The surface that this three-helix minibinder covers on bacterial holo-[acyl-carrier-protein] synthase is a patch of helices and loops. Aromatic and aliphatic side chains lie at its center, with charged residues, mostly arginines, around the rim. All structures here are computer models, and the binding outcomes are predictions drawn from them rather than measurements.

Target sequence: MIEIGRVARVLRRHPRRFLERVYTPEEVAFCRGRVPELAARFAAKEAVMKALGTGARSVAWRDIEVLPDRRGKPLVYLYGGAEARAEAIGLHAIDISLSHLADFAVAVVVSAQERREQEHDVARARLVERLRASGRLQ

Starting binder sequence: METEEEEYQREATAHFRAIFAVVSSEDTLESLIEMVKEFAEEDDEEARIVRVAMEKVLKEKLQ

Computed backbone of the complex, before any changes:
Amino acid sequence: MIEIGRVARVLRRHPRRFLERVYTPEEVAFCRGRVPELAARFAAKEAVMKALGTGARSVAWRDIEVLPDRRGKPLVYLYGGAEARAEAIGLHAIDISLSHLADFAVAVVVSAQERREQEHDVARARLVERLRASGRLQ
Amino acid sequence: METEEEEYQREATAHFRAIFAVVSSEDTLESLIEMVKEFAEEDDEEARIVRVAMEKVLKEKLQ
Repeated sequence: MIEIGRVARVLRRHPRRFLERVYTPEEVAFCRGRVPELAARFAAKEAVMKALGTGARSVAWRDIEVLPDRRGKPLVYLYGGAEARAEAIGLHAIDISLSHLADFAVAVVVSAQERREQEHDVARARLVERLRASGRLQ
Repeated sequence: METEEEEYQREATAHFRAIFAVVSSEDTLESLIEMVKEFAEEDDEEARIVRVAMEKVLKEKLQ
């Protein structure tokens, strides 16, 4: 009983102005003031901003939304400047994973960008060429 | 006994410590600092409490 009252108090006293600036109304409703859920989504937004190559100053935090599907898989929705940036760089299908440990939340973002994949192919080819030149590979 | 304002301040600080625990980039810190400046321009008590709590946590991260 005391624990239930403590949770309700946290929800009533959470800083609304910060929540409104960083999270969508749907994210706030889903998280219900649960700090681990809020922290995980904050980490996910930062990771997506890094994947977009814009940093946190160029894209609004609310333009990146993280909500679950029916099975609880986190899905990323992009709006405004984040959506425009993703389209501009050809970033498709953003996949994320969220994890909660004690005082630690982790988000992993996987995305595809054509130029980045071409660089990986070139790097591999150069390594193979050096290995063949040195006689370590046929 | 702490005042009602002191209690709210302490709770807001704890929320920001938890949420910002994983902040890993300078760009994120700069974005949060800009947000603090926006709250400082607002004329209401909640904005002030949020600003002070965020400033405290961000200063801890910058050390």

At the outset, binder helices 1 and 2 cover target F18 and F42, the loop between them passes target E46, and helix 3 lies near target P15, R16 and R17. Each step mutates the binder and compares the result with the parent sequence, the best design up to that point.

## Step 1: S24→T

S24→T reduces predicted binding. Binder S24, in the loop after helix 1, only grazes target E46 and K50, and threonine makes no lasting contact. The neighboring binder S25 also loses its backbone hydrogen bond to target E46, so the added methyl may shift the loop in this background. The parent sequence stays.

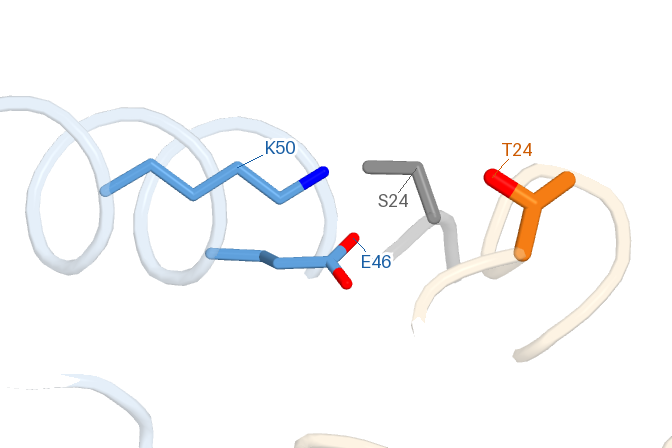
S24→T beside target E46 and K50, with the old side chain gray, the new one orange and target residues blue. Each close-up shows one of several predicted models, with close polar atoms joined by dashes; a bond that most other predictions lack is treated as absent in the text.

## Step 2: H15→M

With H15→M, the binder is predicted to bind more tightly. In helix 1, histidine lies against target H14 and V35; methionine keeps V35 and exchanges H14 for P15, while binder I19 gains target A39. A flexible, nonpolar chain plausibly suits these hydrophobic neighbors, even though two salt bridges disappear elsewhere. M15 joins the parent sequence.

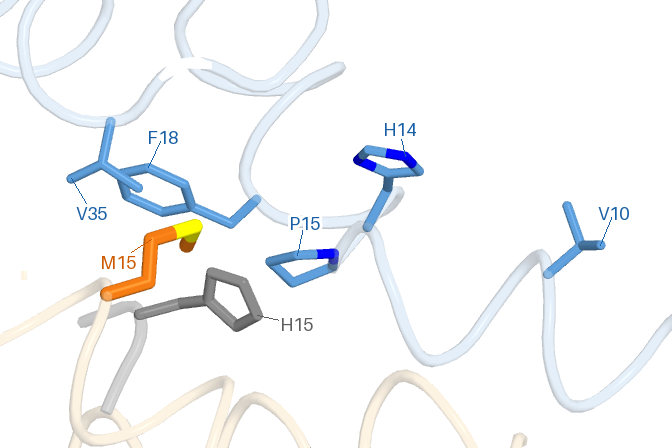
H15→M among target V10, H14, P15, F18 and V35.

## Step 3: A18→V/I19→V

Predicted binding is improved by A18→V/I19→V. Binder V18 rests against target V35, which alanine scarcely reached. The smaller V19 gives up target L38 but retains F18, A39 and F42. Redistributing bulk along helix 1 may give a closer fit, though neither mutation can be credited alone. Both are carried forward.

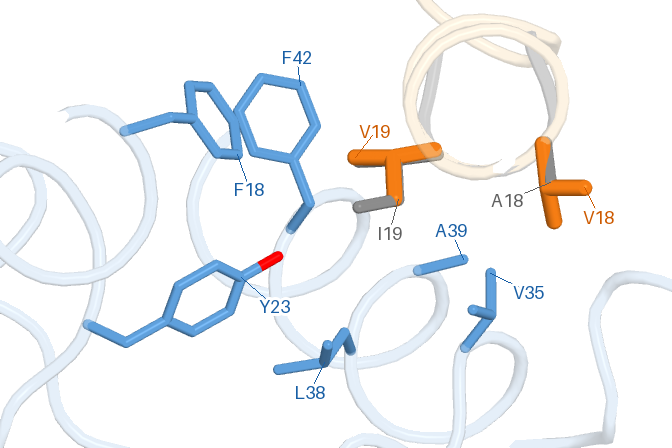
A18→V/I19→V with target F18, V35, L38, A39 and F42.

## Step 4: I49→S

I49→S is predicted to diminish binding sharply, and the binder can no longer be placed reliably. Binder I49, in helix 3, has no lasting target contact, so the interface offers no explanation. The isoleucine may support the binder's own core, which a small polar serine would do poorly. It is retained.

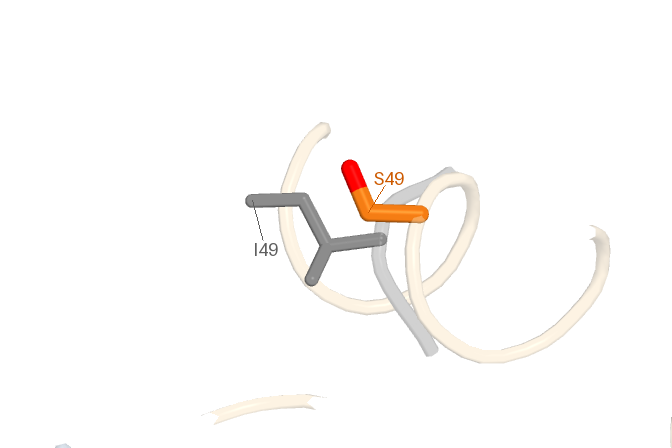
I49→S overlaid on the parent's pose, with no target residue near enough to draw.

## Step 5: E46→W/V50→I

Predicted binding is much weaker with E46→W/V50→I, and the model finds no convincing complex. In the parent's helix 3, binder E46 hydrogen-bonds to the backbone of target R16 and R17 and forms a salt bridge with R17, while binder V50 touches target P15. Tryptophan removes the charge and both mutations add bulk, so either could be responsible. Neither is kept.

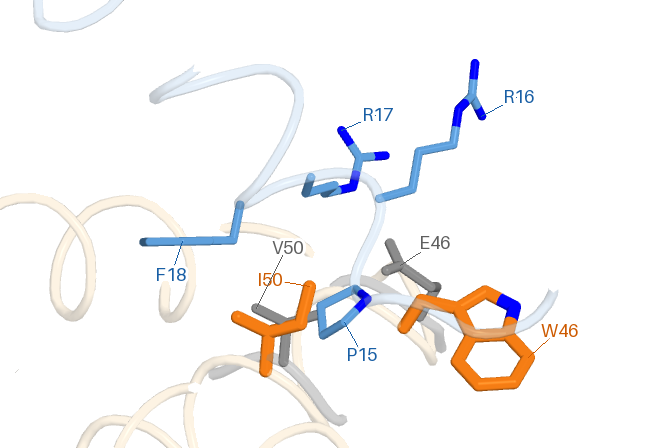
E46→W/V50→I beside target P15, R16, R17 and F18.

## Step 6: S25→N/A47→W

S25→N/A47→W greatly reduces predicted binding and leaves the binder's position uncertain. Binder S25 has both backbone and side-chain hydrogen bonds to target E46, while binder A47 in helix 3 just brushes target R17. Asparagine may upset the loop geometry, or tryptophan may crowd the arginine. The pair is discarded.

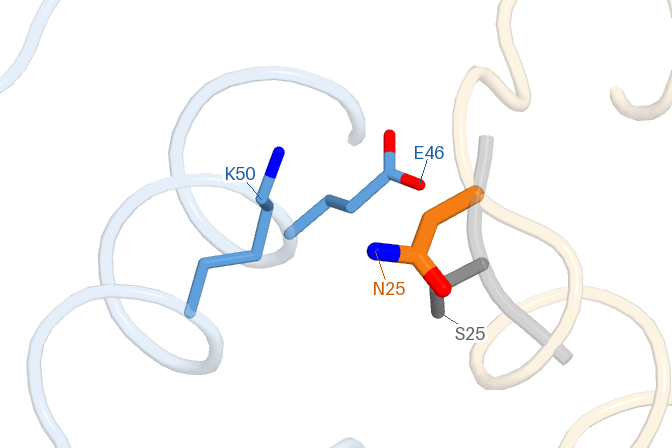
S25→N near target E46 and K50.

## Step 7: M35→L/M54→N

The M35→L/M54→N variant is predicted to bind far more weakly, with no dependable placement. Binder M35 in helix 2 contacts target F18, R21 and V22, and binder M54 in helix 3 also meets target F18. Branched leucine and polar asparagine may together spoil the hydrophobic enclosure of that ring. Both methionines remain.

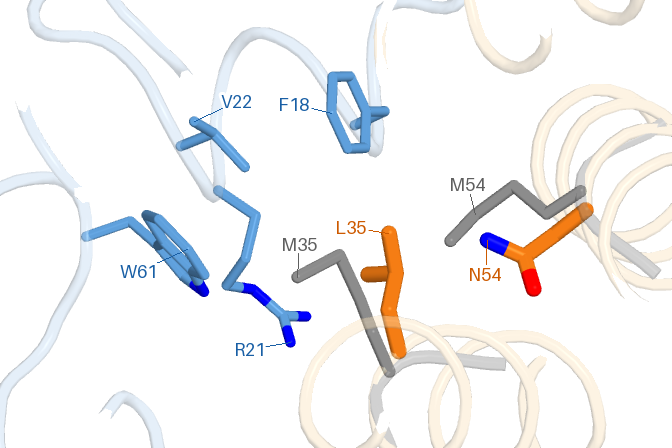
M35→L/M54→N overlaid on the parent's pose, with target F18, R21, V22 and W61.

## Step 8: A12→F

A12→F strongly reduces predicted binding. Alanine in helix 1 hardly reaches target P15, whereas phenylalanine presses against target L11 and P15. Elsewhere, however, binder S25 loses a hydrogen bond to target E46, and binder E46 loses one to the backbone of target R16. The ring may gain local contact by displacing the rest of the binder. Alanine stays.

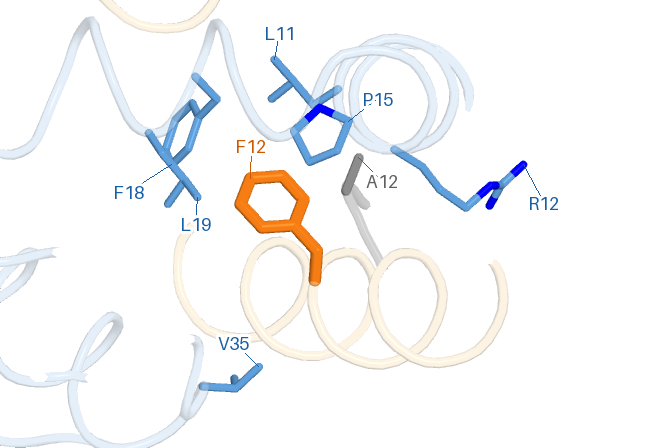
A12→F near target L11, R12, P15 and F18, with the old binder overlaid on the new pose.

## Step 9: Y8→R/S25→V

With Y8→R/S25→V, predicted binding is weaker. Binder Y8 in helix 1 lies along target R12, R13 and H14 and hydrogen-bonds to the H14 backbone; arginine holds none of these contacts, perhaps because like charges repel. Binder V25 touches target E46 without serine's hydrogen bonds, and binder S24 loses its bond to target K50. Either site could account for the decline, and the parent sequence stands.

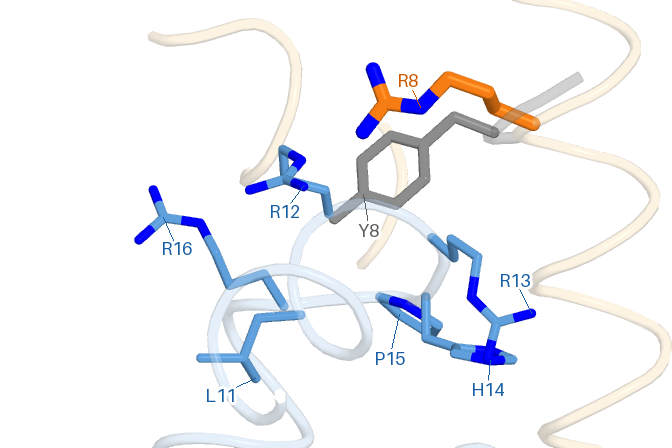
Y8→R beside target L11, R12, R13, H14, P15 and R16.

## Step 10: E11→D/M15→L

E11→D/M15→L is predicted to diminish binding substantially. In helix 1, binder residue 11 only skims target R13 as either acid. Binder L15 keeps target P15 but loses F18 and V35, and binder F20 pulls away from target F18 and F42. Leucine's shorter reach is a plausible cause, although aspartate could also weaken the helix. Both mutations are dropped.

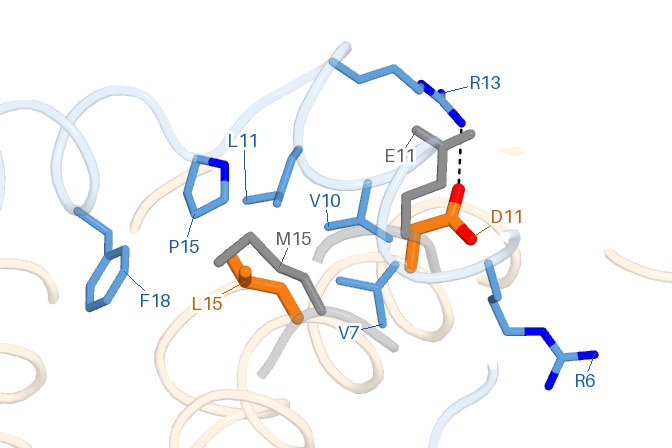
E11→D/M15→L with target V10, L11, R13, P15 and F18.

## Step 11: E46→D/R51→S

E46→D/R51→S is predicted to boost binding. Binder D46 gives up glutamate's hydrogen bonds and salt bridge, making only glancing contact with target R13 through R17. Binder residue 51 has no lasting target contact before or after. Meanwhile, binder E42 and A47 settle against target R17, and binder F39 against target R21. Shorter side chains may let this edge sit closer, but their separate effects are unknown. Both enter the parent sequence.

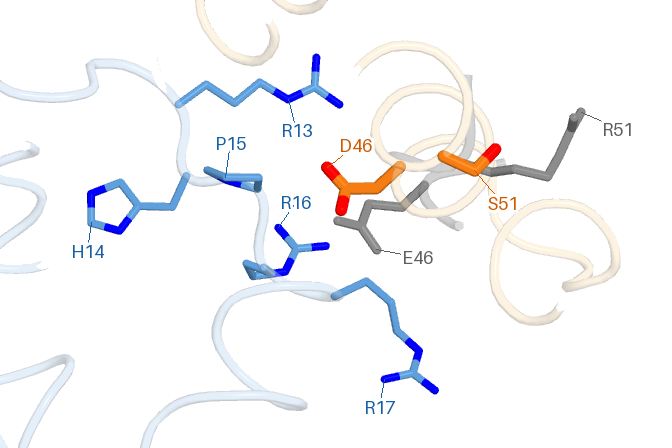
E46→D/R51→S with target R13, H14, P15, R16 and R17.

## Step 12: S25→R/T28→E

Predicted binding is greatly reduced by S25→R/T28→E, which yields no trustworthy complex. Binder S25 and T28 both hydrogen-bond to target E46, and T28, in helix 2, also nestles against target F42 and W61. Glutamate would put a negative charge beside the target's acid, while arginine may be too long for the loop site. Neither is adopted.

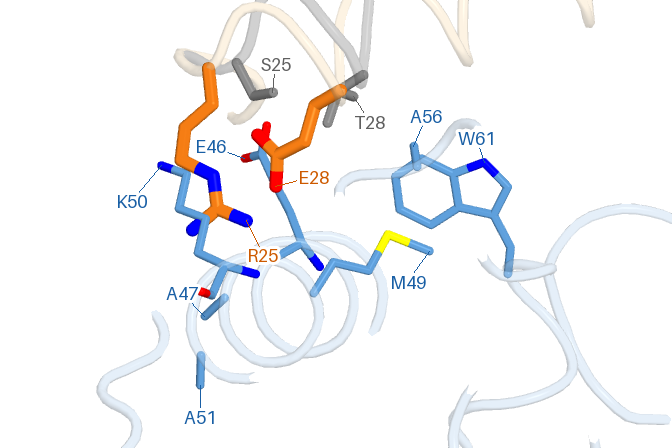
S25→R/T28→E overlaid on the parent's pose, near target E46, K50, A56 and W61.

## Step 13: F20→R

With F20→R, the binder is predicted to bind much more weakly, and its placement becomes unreliable. Binder F20 in helix 1 contacts both target F18 and F42. Arginine would bury a charge in this aromatic cluster, the likely reason for the loss. Phenylalanine is retained.

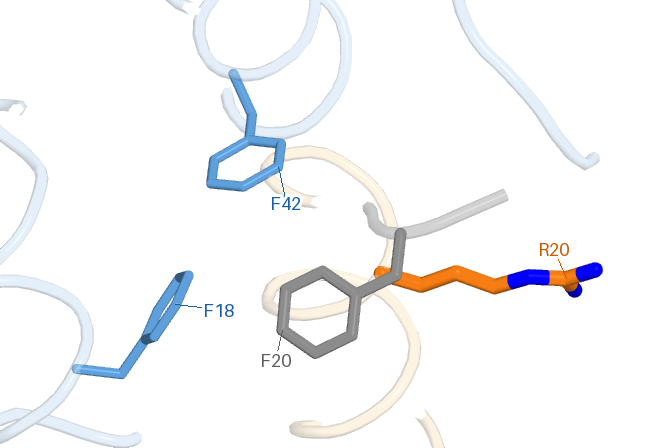
F20→R overlaid on the parent's pose, with target F18 and F42.

## Step 14: M15→W

M15→W leaves predicted binding about the same. Tryptophan keeps target P15 and F18, trades L11 and V35 for L19 and L38, and adds a hydrogen bond to H14. Binder Y8, however, loses its packing with target H14 and P15. The site appears to accept a large ring, with gains and losses balancing. Methionine stays.

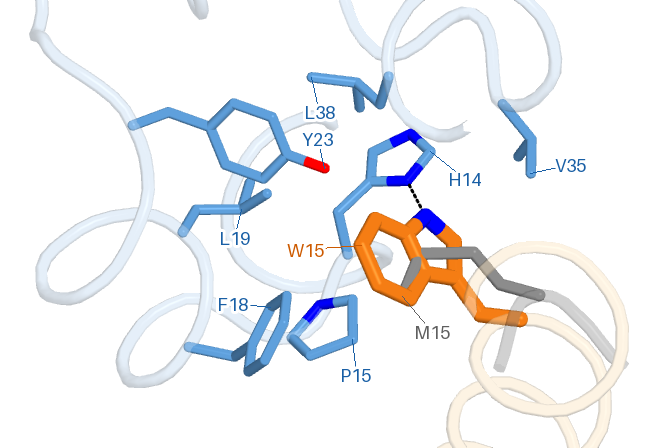
M15→W among target H14, P15, F18, L19, V35 and L38.

## Step 15: A21→P/S25→E

For A21→P/S25→E, predicted binding is far weaker, and no credible arrangement emerges. Binder A21, at the end of helix 1, lightly touches target D103 and F104, and binder S25 bonds through its backbone to target E46. Proline could distort the helix, and glutamate could repel the target's acid. The parent sequence is kept.

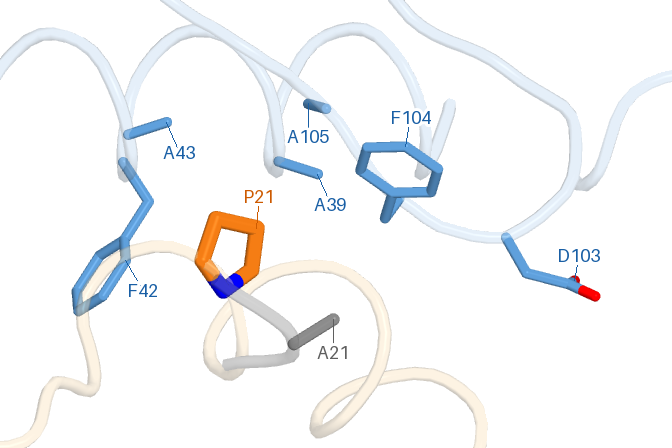
A21→P overlaid on the parent's pose, near target F42, D103, F104 and A105.

## Step 16: Y8→L/S24→T

Predicted binding is essentially unchanged by Y8→L/S24→T. Binder L8 only brushes target H14 and P15, giving up tyrosine's packing and hydrogen bond. Binder T24 keeps serine's bond to target K50 but not the backbone bond to target E46. Tyrosine thus seems dispensable here, and the cost of threonine in step 1 may depend on the surrounding sequence. Neither mutation is carried forward.

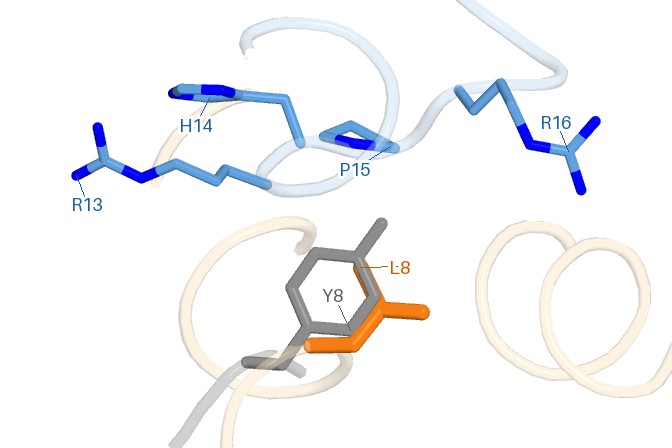
Y8→L beside target R13, H14, P15 and R16.

## Step 17: A21→V/D27→I

A21→V/D27→I is predicted to diminish binding severely, leaving no well-defined complex. Valine adds branched bulk where binder A21 approaches target D103 and F104. Isoleucine replaces binder D27, which touches target G55 and may stabilize the start of helix 2. The two effects cannot be separated, and both mutations are set aside.

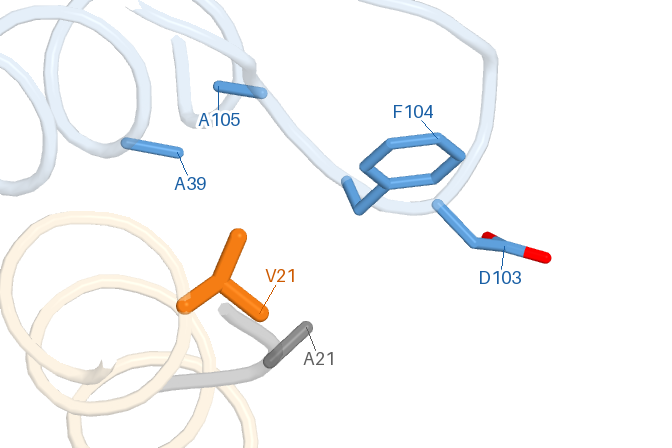
A21→V overlaid on the parent's pose, near target A39, D103, F104 and A105.

## Step 18: V23→Y/E30→D

V23→Y/E30→D markedly reduces predicted binding, and the model cannot settle on a position for the binder. Binder V23 in the loop touches target F42, where tyrosine may not fit. Binder E30 in helix 2 lies along target R57 and forms a salt bridge that the shorter aspartate might miss. The parent sequence stands.

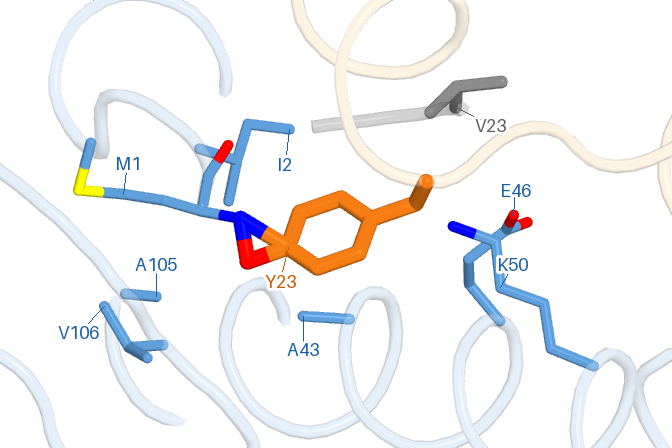
V23→Y near target A43, E46, K50, A105 and V106.

## Step 19: E30→L

With E30→L, predicted binding shows little change. Leucine loses the salt bridge but still lies against target R57, and binder V22 gains contact with target A43. The charge pair therefore seems optional, which hints that V23→Y was the greater problem in step 18. Glutamate remains.

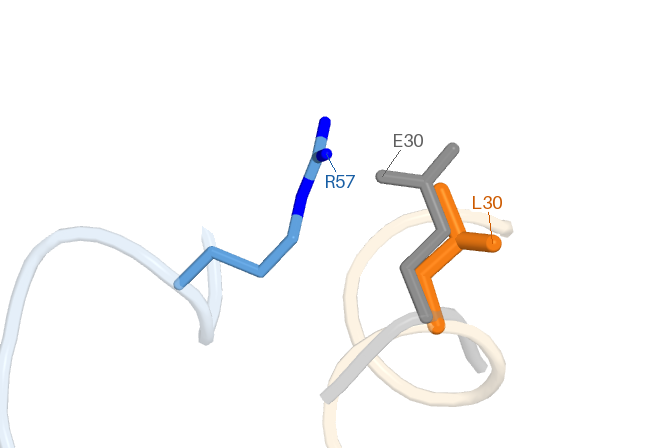
E30→L beside target R57.

## The resulting design

The best design carries H15→M/A18→V/I19→V/E46→D/R51→S. It is predicted to bind far more tightly than the starting binder, with a confidently modeled interface.

Final binder sequence: METEEEEYQREATAMFRVVFAVVSSEDTLESLIEMVKEFAEEDDEDARIVSVAMEKVLKEKLQ

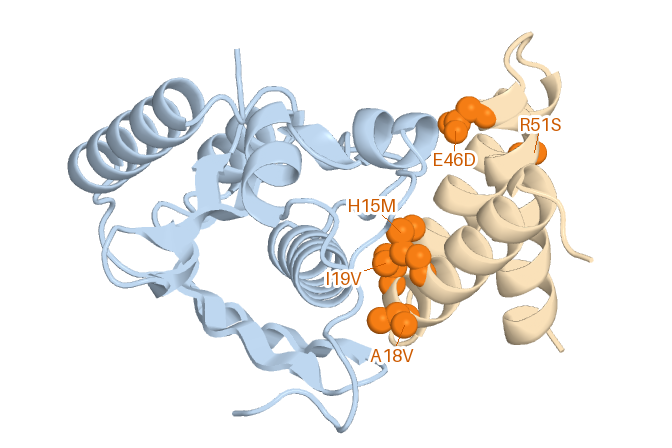
The final complex, with the target pale blue, the binder pale orange and side chains that differ from the start as orange spheres.

## What this target asks of a binder

The predictions favor a hydrophobic center around target F18 and F42, supplied by binder F16, V19, F20, V23, L32, M35, F39 and M54. Binder position 15 does well with a long or large hydrophobic residue, methionine or tryptophan, reaching target P15 and F18. The valine pair at binder positions 18 and 19 suits target V35 and A39.

Small hydroxyl residues at binder positions 24, 25 and 28 hydrogen-bond to target E46 and K50. Every variant replacing S25 has weaker predicted binding, though each also carries a second mutation. At the rim, binder acids pair with target R17, R21 and R57, but the salt bridges from binder positions 30 and 46 appear expendable.

The predictions argue against a charge at binder position 20, a large ring at 12 and a small polar residue at 49. With less certainty, because the mutations come in pairs, they also disfavor added bulk at binder positions 21 and 23 and tryptophan at 46 or 47.